Biochemist: The target is the DAC domain of the DNA integrity scanning protein DisA from Clostridium botulinum: DKELMNILKIMAPGTPLREGLENILRAKTGGLLILGDSDQILKLVDGGFKINSEYSPSYVYELAKMDGSIVLSSDLKKILCANAQLIPDSSIPTFETGTRHRTADRVAKQTGAIVIAISQRRNIITVYKGGIKYVLRDS

The starting antibody Fv is: VH: QVQLVQSGAEVKKPGASVKVSCKASGYTLSNFDIHWVRQAPGQGLEWMGYIETSSGNTKYNEKFRGKATMTSDTSASTAYMELSSLRSDDTAVYYCARPKKYEDYLLYWGQGTTVTVSS VL: DIVMTQSPSTLSASVGDRVTITCKASQDIYDDLAWYQQKPGKAPKLLISDADTLESGVPSRFSGSGSGTEFTLTISSLQPDDFATYFCQQYYAEPWTFGQGTKLEIK

In silico complex, binder last:
Amino acid sequence: DKELMNILKIMAPGTPLREGLENILRAKTGGLLILGDSDQILKLVDGGFKINSEYSPSYVYELAKMDGSIVLSSDLKKILCANAQLIPDSSIPTFETGTRHRTADRVAKQTGAIVIAISQRRNIITVYKGGIKYVLRDS
Amino acid sequence: QVQLVQSGAEVKKPGASVKVSCKASGYTLSNFDIHWVRQAPGQGLEWMGYIETSSGNTKYNEKFRGKATMTSDTSASTAYMELSSLRSDDTAVYYCARPKKYEDYLLYWGQGTTVTVSS
Amino acid sequence: DIVMTQSPSTLSASVGDRVTITCKASQDIYDDLAWYQQKPGKAPKLLISDADTLESGVPSRFSGSGSGTEFTLTISSLQPDDFATYFCQQYYAEPWTFGQGTKLEIK
């Protein structure tokens, strides 16, 4: 499956994205990240701080300490904003519990974007895309 | 700036019902769940459940299934909790509460509504 | 349901004392524990989330620790404003449950 292979590629151990996500786990702050900057995605983003910096695992570590979500560019080279709220269509069904994971599932279903939820509670990174859910475990 | 303001104290007879309101300000109600917590006189806190205000979906503590009904009106920025078939042991303070953004623990609390059930 | 057991039920202490309140869970709840402070006639106030994370605006004399099944809330130097009832709460599994409370009284 082309979608699965793409997700596995960008989330592979050693990639800059994977390193950033693991940094956020170590910070124990939790996280919510959306990958993409299409008009459809940007219409769901409410508030936040404009960042427009180069992507860095250490930068997302620091930015995840704020409430809200982090928006990355489609090519994963830039951090577009932080502290933003994602407002998906609430009629989109989800079986997730907790606001972070419900939001992630809905946004991914609505936009087709990759959305990543990080649970410090369970030490889990969960990836959502178009109704498909992947759980990444790494202690 | 985030504030939850609940309706006033209620005195009811057994068998009646009561509807407690929780008006939100300083944020958009539909962006957060509203939880309800009970505290009987001299007792601890008891989680009753929550409503996902954007969809109307609810999750109840099984102990309160059939007793409590949670609703919301997003146009009025208000959540409601109705207790039916009141008994004397429903006498308690009822709180509404909102979690921190994307979390499950409760950051903002209403002032509480005392419901007294007596004959 | 996950049972949260606090000890002691009542604690008498003097201003300046270091006090410790414990909370035990009936099963592993990882770090999914919050501590609240409640004064008479008032709503609970969140102090600590995720076992050890101090909420903004809460004085630094408060700290939390623990994981798994055993957790502590510590006040390093008790102040007059700290005399209240303290509750732990788990949010690992529904229904969320609270401990029965620890009343901290002036000695």

Structural biologist: Nothing here is measured; the structures and every effect on binding are computed predictions.

Biochemist: Numbering each chain sequentially, with H: for heavy, L: for light and no prefix for the target, would you expect H: tyrosine 102 to aspartate to help this binder engage?

Structural biologist: H:Tyr102, in CDR-H3, nestles against target Leu32, Gly68, Thr99, Arg100 and Thr103 and hydrogen-bonds to the Leu86 backbone. No, the substitution should greatly hinder engagement. No reliable binding pose emerges, probably because a short, charged side chain cannot fill the ring's space.

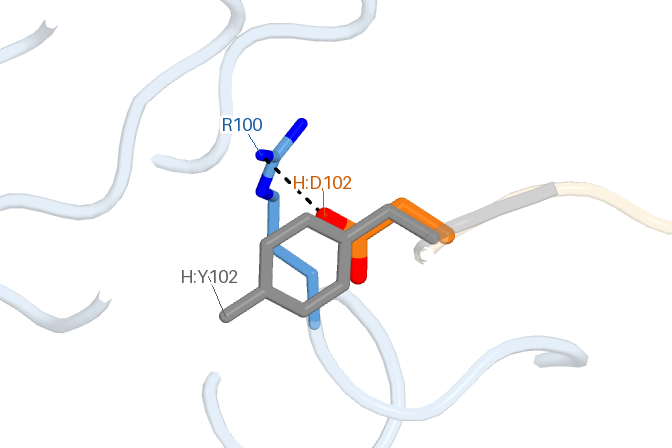
H: tyrosine 102 to aspartate with target Arg100, the old binder overlaid on the new pose (old side chain gray, new orange, target residues blue). The close-ups each come from a single predicted structure, whose polar contacts are dashed; the text follows the consensus of the predictions, so the two can differ.

Biochemist: How does H: tyrosine 102 to glutamine look for binding?

Structural biologist: It replaces the same ring and its bond to Leu86. The outlook is poor: predicted binding deteriorates sharply. The binder's placement is again uncertain, suggesting that a longer, neutral side chain is no substitute for a broad aromatic surface.

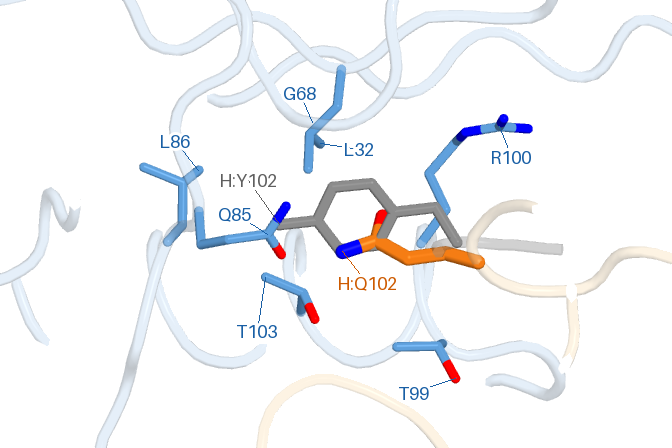
H: tyrosine 102 to glutamine, with target residues including Leu32, Gly68, Leu86 and Arg100.

Biochemist: Does L: aspartate 50 to threonine make a better or a worse binder?

Structural biologist: L:Asp50, in CDR-L2, only grazes target Gln120 and Arg121. The variant is predicted to stay comparable, so we keep the starting design. Threonine rests against Gln120 and hydrogen-bonds to it, and the heavy chain gains hydrogen bonds to Thr99, Arg100 and Arg102. However, H:Ser54 loses its bond to Ser90 and L:Asp32 its salt bridge to Arg122, so the changes may cancel.

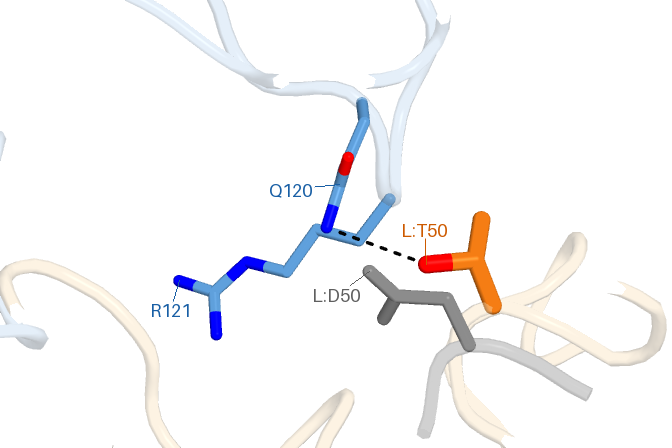
L: aspartate 50 to threonine, with target Gln120 and Arg121.

Biochemist: Does H: serine 54 to leucine push affinity up or down?

Structural biologist: This CDR-H2 serine hydrogen-bonds through its backbone to Ser90, in a target loop. Predicted affinity goes far down, with no dependable pose. Since that bond does not use the serine hydroxyl, I suspect leucine is too bulky for such a close approach.

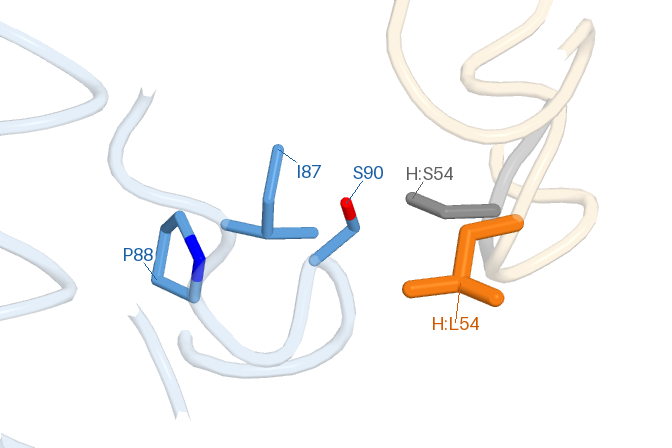
H: serine 54 to leucine with target Ile87, Pro88 and Ser90, the old binder overlaid on the new pose.

Biochemist: Would you expect H: serine 55 to asparagine, H: lysine 101 to asparagine and H: tyrosine 102 to phenylalanine to help together?

Structural biologist: H:Ser55 brushes target Ser90, H:Lys101 lies against Asp67, and H:Tyr102 has its ring contacts and the bond to Leu86. No, this should severely hinder engagement, and the binder cannot be placed with confidence. Phenylalanine lacks the hydroxyl that probably bonds to Leu86, but any of the three substitutions could be responsible.

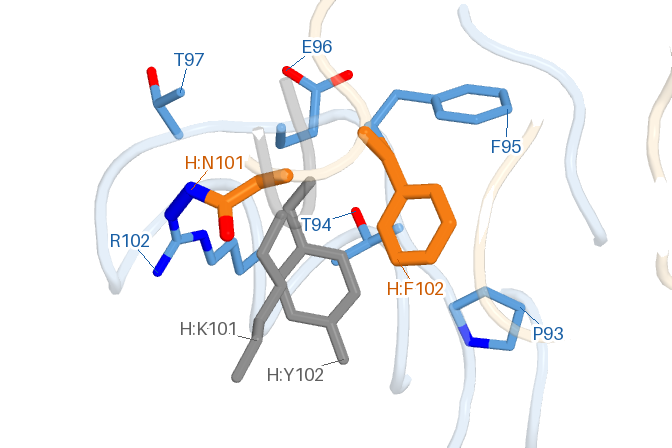
H: tyrosine 102 to phenylalanine and H: lysine 101 to asparagine with target Pro93 through Thr97 and Arg102, the old binder overlaid on the new pose.

Biochemist: How does H: serine 55 to threonine look on its own?

Structural biologist: The serine has just that glancing contact with Ser90. The substitution looks poor; modelled binding deteriorates greatly, leaving no trustworthy pose. The contacts don't explain this, though a branched side chain might disturb the loop's shape.

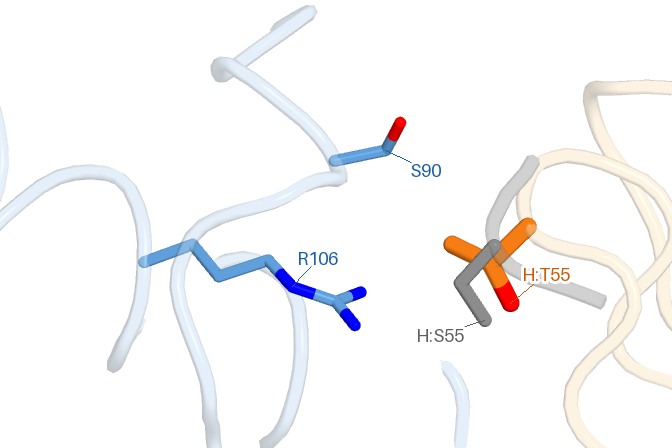
H: serine 55 to threonine, with target Ser90 and Arg106.

Biochemist: Does H: lysine 101 to leucine, replacing the side chain beside target Asp67, make a better or a worse binder?

Structural biologist: A far better binder, by prediction, and it becomes the best design so far. Leucine settles against target Gly68 and Gln85. Neighbouring H:Lys100 now forms a salt bridge with Asp67, and H:Asn31 gains a hydrogen bond to Asp46, although H:Tyr102 loses contact with Thr99. A nonpolar side chain seems to fit these target loops better, leaving the adjacent lysine to pair with the acid.

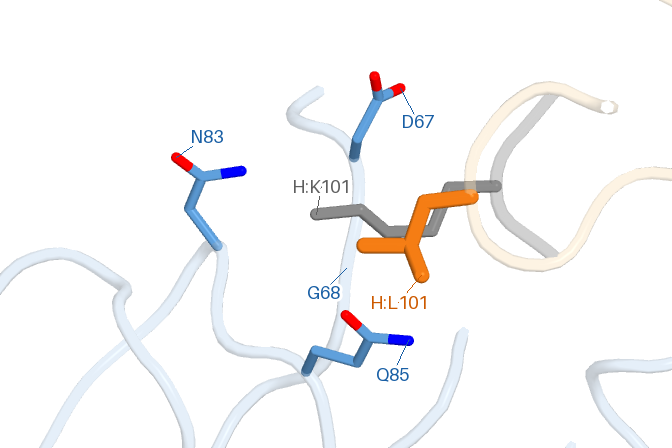
H: lysine 101 to leucine, with target Asp67, Gly68, Asn83 and Gln85.

Biochemist: With that leucine carried forward, does L: tyrosine 92 to glutamate move affinity up or down?

Structural biologist: L:Tyr92, in CDR-L3, leans on target Arg122. Predicted affinity moves in neither direction, it seems, so tyrosine stays. Glutamate hardly reaches Arg121. Salt bridges form from H:Asp104 to Arg121 and from L:Asp31 to Lys28, and the L:Tyr91 backbone bonds to Arg121, but L:Asp32 loses its bridge to Arg122. This basic patch appears to swap partners without net benefit.

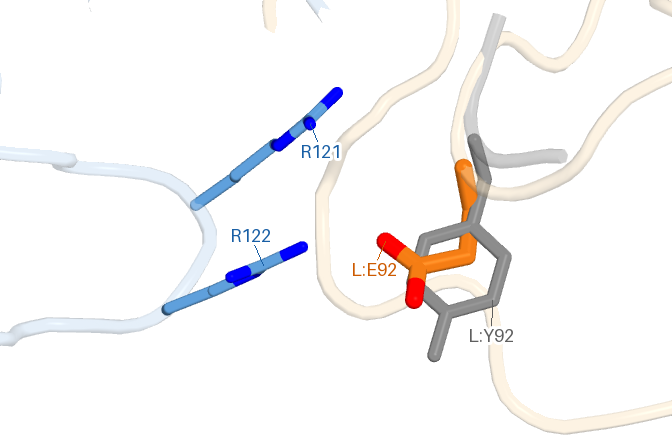
L: tyrosine 92 to glutamate, with target Arg121 and Arg122.

Biochemist: Would you expect H: asparagine 31 to histidine to help the binder engage?

Structural biologist: This CDR-H1 asparagine hydrogen-bonds to target Asp46, touches Gln85 and Ile87, and bonds to Gln85 through its own backbone. Yes, histidine should help, and this is now the best design so far. It keeps the Gln85 and Ile87 interactions without the Asp46 hydrogen bond. Its ring may cover that loop more fully, but the contacts alone don't account for the gain.

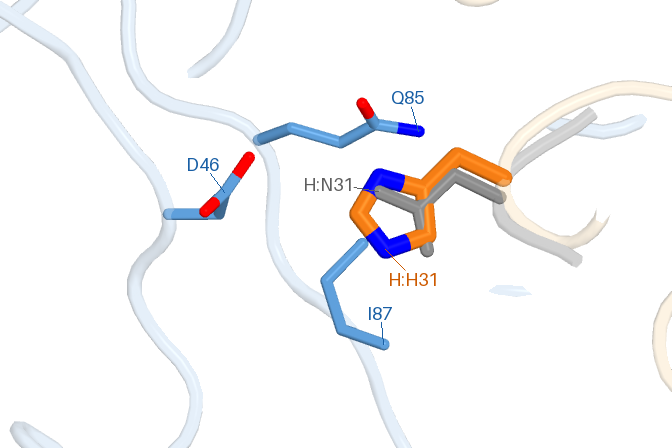
H: asparagine 31 to histidine, with target Asp46, Gln85 and Ile87.

Biochemist: On that background, how do H: tyrosine 102 to glutamate, L: aspartate 32 to glutamate and L: aspartate 50 to serine look together?

Structural biologist: H:Tyr102 occupies its usual site, now also touching target Gln85. L:Asp32 forms salt bridges with Arg121 and Arg122, while L:Asp50 at this stage pairs with Arg121 and hydrogen-bonds to Gln120. The combination looks poor; computed binding deteriorates steeply.

H:Glu102 retains only Leu32 and Gly68. L:Glu32 touches Gln120 and bonds to the backbones of Gln120 and Arg121, and L:Ser50 skims Arg122. New contacts from H:Ser55 to Ser90 and from H:Asp104 to Gly98 and Thr99 don't compensate. Losing the ring is a likely cause, given the earlier variants, but the lost salt bridges may contribute.

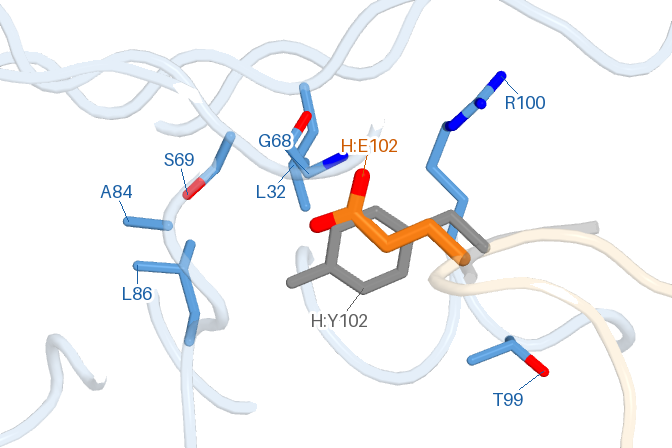
H: tyrosine 102 to glutamate, with target residues including Leu32, Gly68, Leu86 and Arg100.

Biochemist: Does H: aspartate 33 to tryptophan give a better or a worse binder?

Structural biologist: H:Asp33, in CDR-H1, forms a salt bridge with Arg102 on a target helix. The prediction is a worse binder, so aspartate stays. Tryptophan lies against Thr99 and Arg102. Elsewhere, H:His31 bonds to Asp46 and H:Asp104 pairs with Arg121, while H:Ser54 loses its bond to Ser90. Added packing apparently cannot replace a complementary charge beside this arginine.

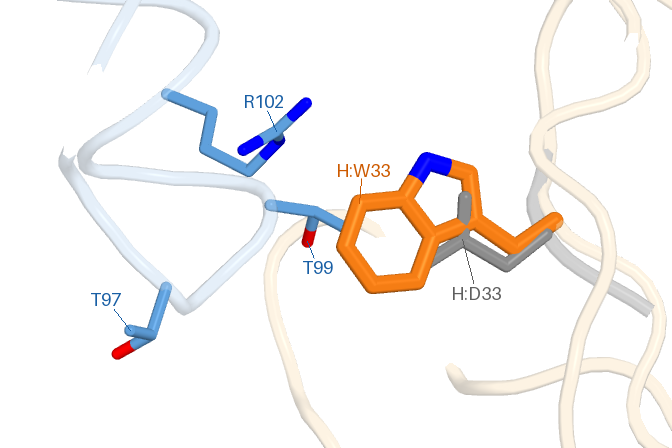
H: aspartate 33 to tryptophan, with target Thr97, Thr99 and Arg102.

Biochemist: In your opinion, does L: aspartate 52 to tryptophan push affinity up or down?

Structural biologist: L:Asp52, in CDR-L2, has no consistent target contact. Expected affinity goes neither way, and the substitution is not kept. Tryptophan reaches target Lys28, and H:Asp104 gains a salt bridge with Arg121. Touching a flexible lysine at the rim probably adds little.

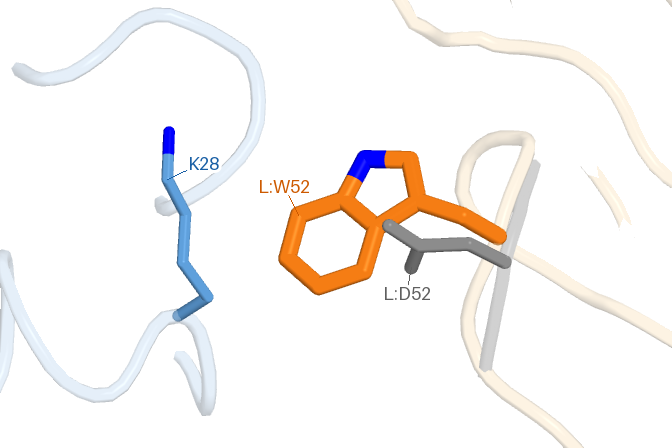
L: aspartate 52 to tryptophan, with target Lys28.

Biochemist: Would you expect L: aspartate 32 to glutamate to help by itself?

Structural biologist: This CDR-L1 aspartate sits against target Arg121 and pairs with both it and Arg122. No, predicted engagement seems unaffected, so aspartate remains. Glutamate touches both arginines but forms a salt bridge only with Arg122. That arginine also gains contact with L:Tyr30 and a bond from the L:Tyr92 backbone, while L:Asp50 loses its bond to Gln120. Either acid seems acceptable, which suggests this substitution was not the main problem in the earlier combination.

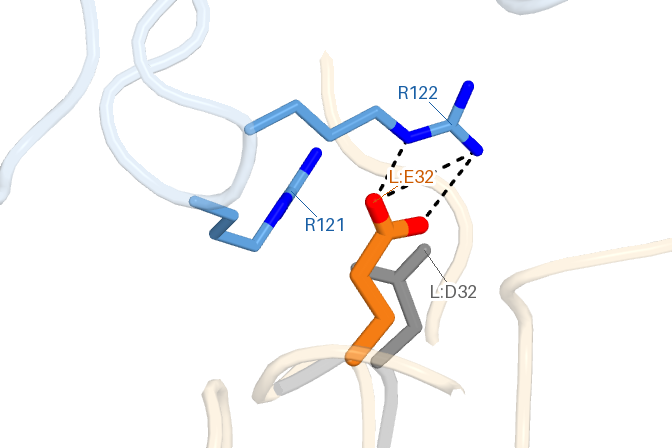
L: aspartate 32 to glutamate, with target Arg121 and Arg122.

Biochemist: How do H: serine 54 to alanine, L: aspartate 31 to glutamate and L: glutamate 55 to glutamine look for binding?

Structural biologist: H:Ser54 has its backbone bond to target Ser90, L:Asp31 lightly brushes Lys28 and Arg121, and L:Glu55 makes no lasting contact. The set is mildly promising: predicted binding improves slightly, and all three enter the best design so far.

L:Glu31 now rests against Arg121, H:Ala54 only grazes Ser90, and L:Gln55 still has no steady partner. H:Glu103 and H:Asp104 gain hydrogen bonds to Thr99, while H:His31 loses its packing against Gln85. Glutamate's longer reach may help, but no single substitution can take the credit.

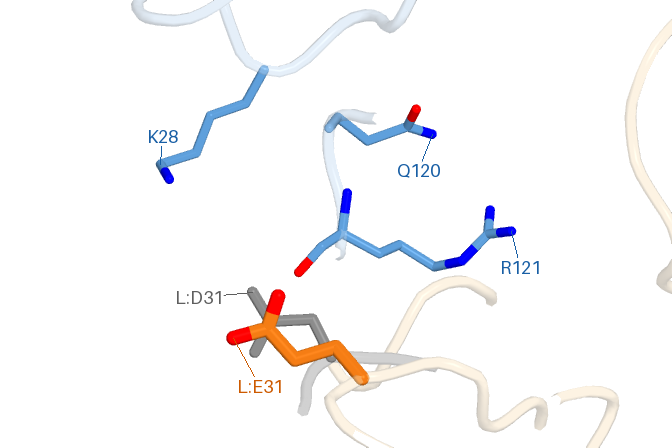
L: aspartate 31 to glutamate, with target Lys28, Gln120 and Arg121.

Biochemist: Does H: alanine 54 to glycine, at that faint contact with target Ser90, make a better or a worse binder?

Structural biologist: Neither; it is predicted to stay comparable, and alanine is retained. Glycine is just as marginal against Ser90, while the H:Ser55 backbone picks up a hydrogen bond to it. Considering leucine's result, smallness seems to matter more here than any particular side chain.

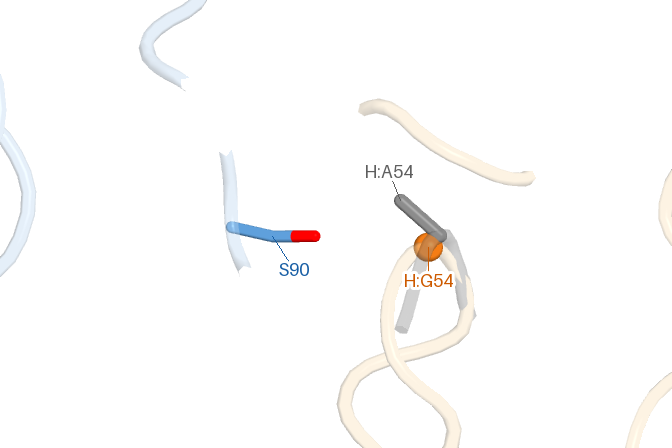
H: alanine 54 to glycine, with target Ser90.

Biochemist: Do H: histidine 31 to asparagine, H: tyrosine 102 to glutamine and H: leucine 107 to tyrosine together push affinity up or down?

Structural biologist: H:His31 touches target Asp46 and Ile87 and bonds through its backbone to Gln85. H:Tyr102 contacts Leu32, Gly68, Ser69, Gln85, Arg100 and Thr103 and bonds to Leu86, whereas H:Leu107 has no stable target contact. Predicted affinity goes far down, and no convincing pose remains. Glutamine at H:102 was very damaging alone, so it is the leading suspect, though undoing the histidine may add to the loss.

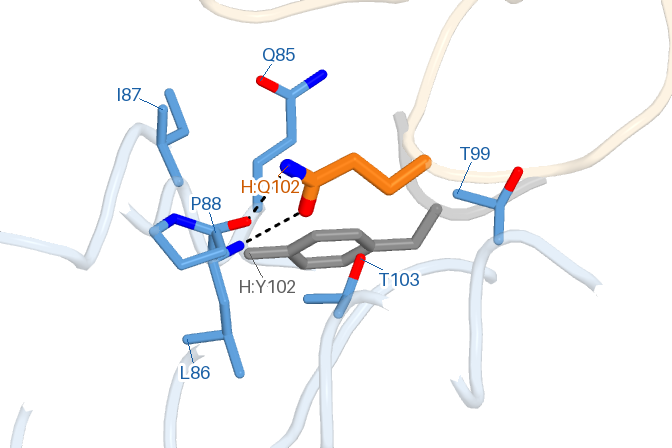
H: tyrosine 102 to glutamine with target Gln85 through Pro88, Thr99 and Thr103, the old binder overlaid on the new pose.

Biochemist: Which design is best overall?

Structural biologist: The one combining H: lysine 101 to leucine, H: asparagine 31 to histidine, H: serine 54 to alanine, L: aspartate 31 to glutamate and L: glutamate 55 to glutamine. Its interface is confidently modelled, and its predicted binding is far better than the starting design's.

Its sequence is: VH: QVQLVQSGAEVKKPGASVKVSCKASGYTLSHFDIHWVRQAPGQGLEWMGYIETASGNTKYNEKFRGKATMTSDTSASTAYMELSSLRSDDTAVYYCARPKLYEDYLLYWGQGTTVTVSS VL: DIVMTQSPSTLSASVGDRVTITCKASQDIYEDLAWYQQKPGKAPKLLISDADTLQSGVPSRFSGSGSGTEFTLTISSLQPDDFATYFCQQYYAEPWTFGQGTKLEIK

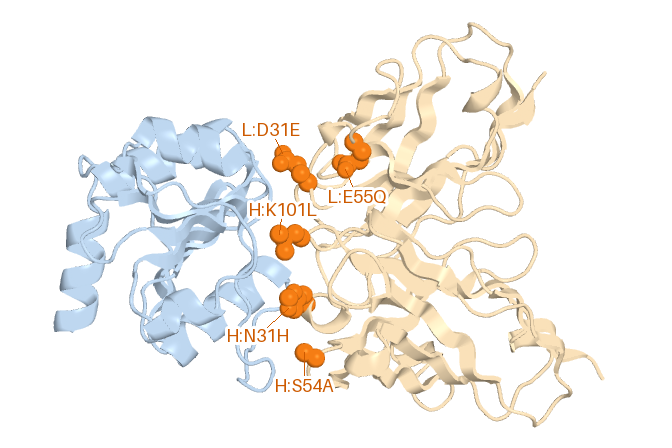
The whole final complex, with the target pale blue, the binder pale orange and side chains that differ from the start as orange spheres.

Biochemist: So what does this target want from a binder?

Structural biologist: The predictions favor tyrosine at H:102, lodged among target Leu32, Gly68, Arg100 and Thr103 and bonded to the Leu86 backbone. Every variant replacing it fares far worse, although phenylalanine appears only in combination. Beside it, they favor nonpolar leucine at H:101 against Gly68 and Gln85, with H:Lys100 pairing with Asp67, and histidine at H:31 against Asp46 and Ile87.

Around that centre, they favor acids facing the target's arginines: H:Asp33 at Arg102, H:Glu52 at Arg102 and Arg106, H:Glu103 at Arg100 and Arg121, and either acid at L:32 by Arg121 and Arg122. The light chain is comparatively forgiving, since single substitutions at L:50, L:52 and L:92 change little. The predictions argue against trading the H:Asp33 charge for bulk, putting a large residue at H:54, or replacing H:Ser55 even with threonine.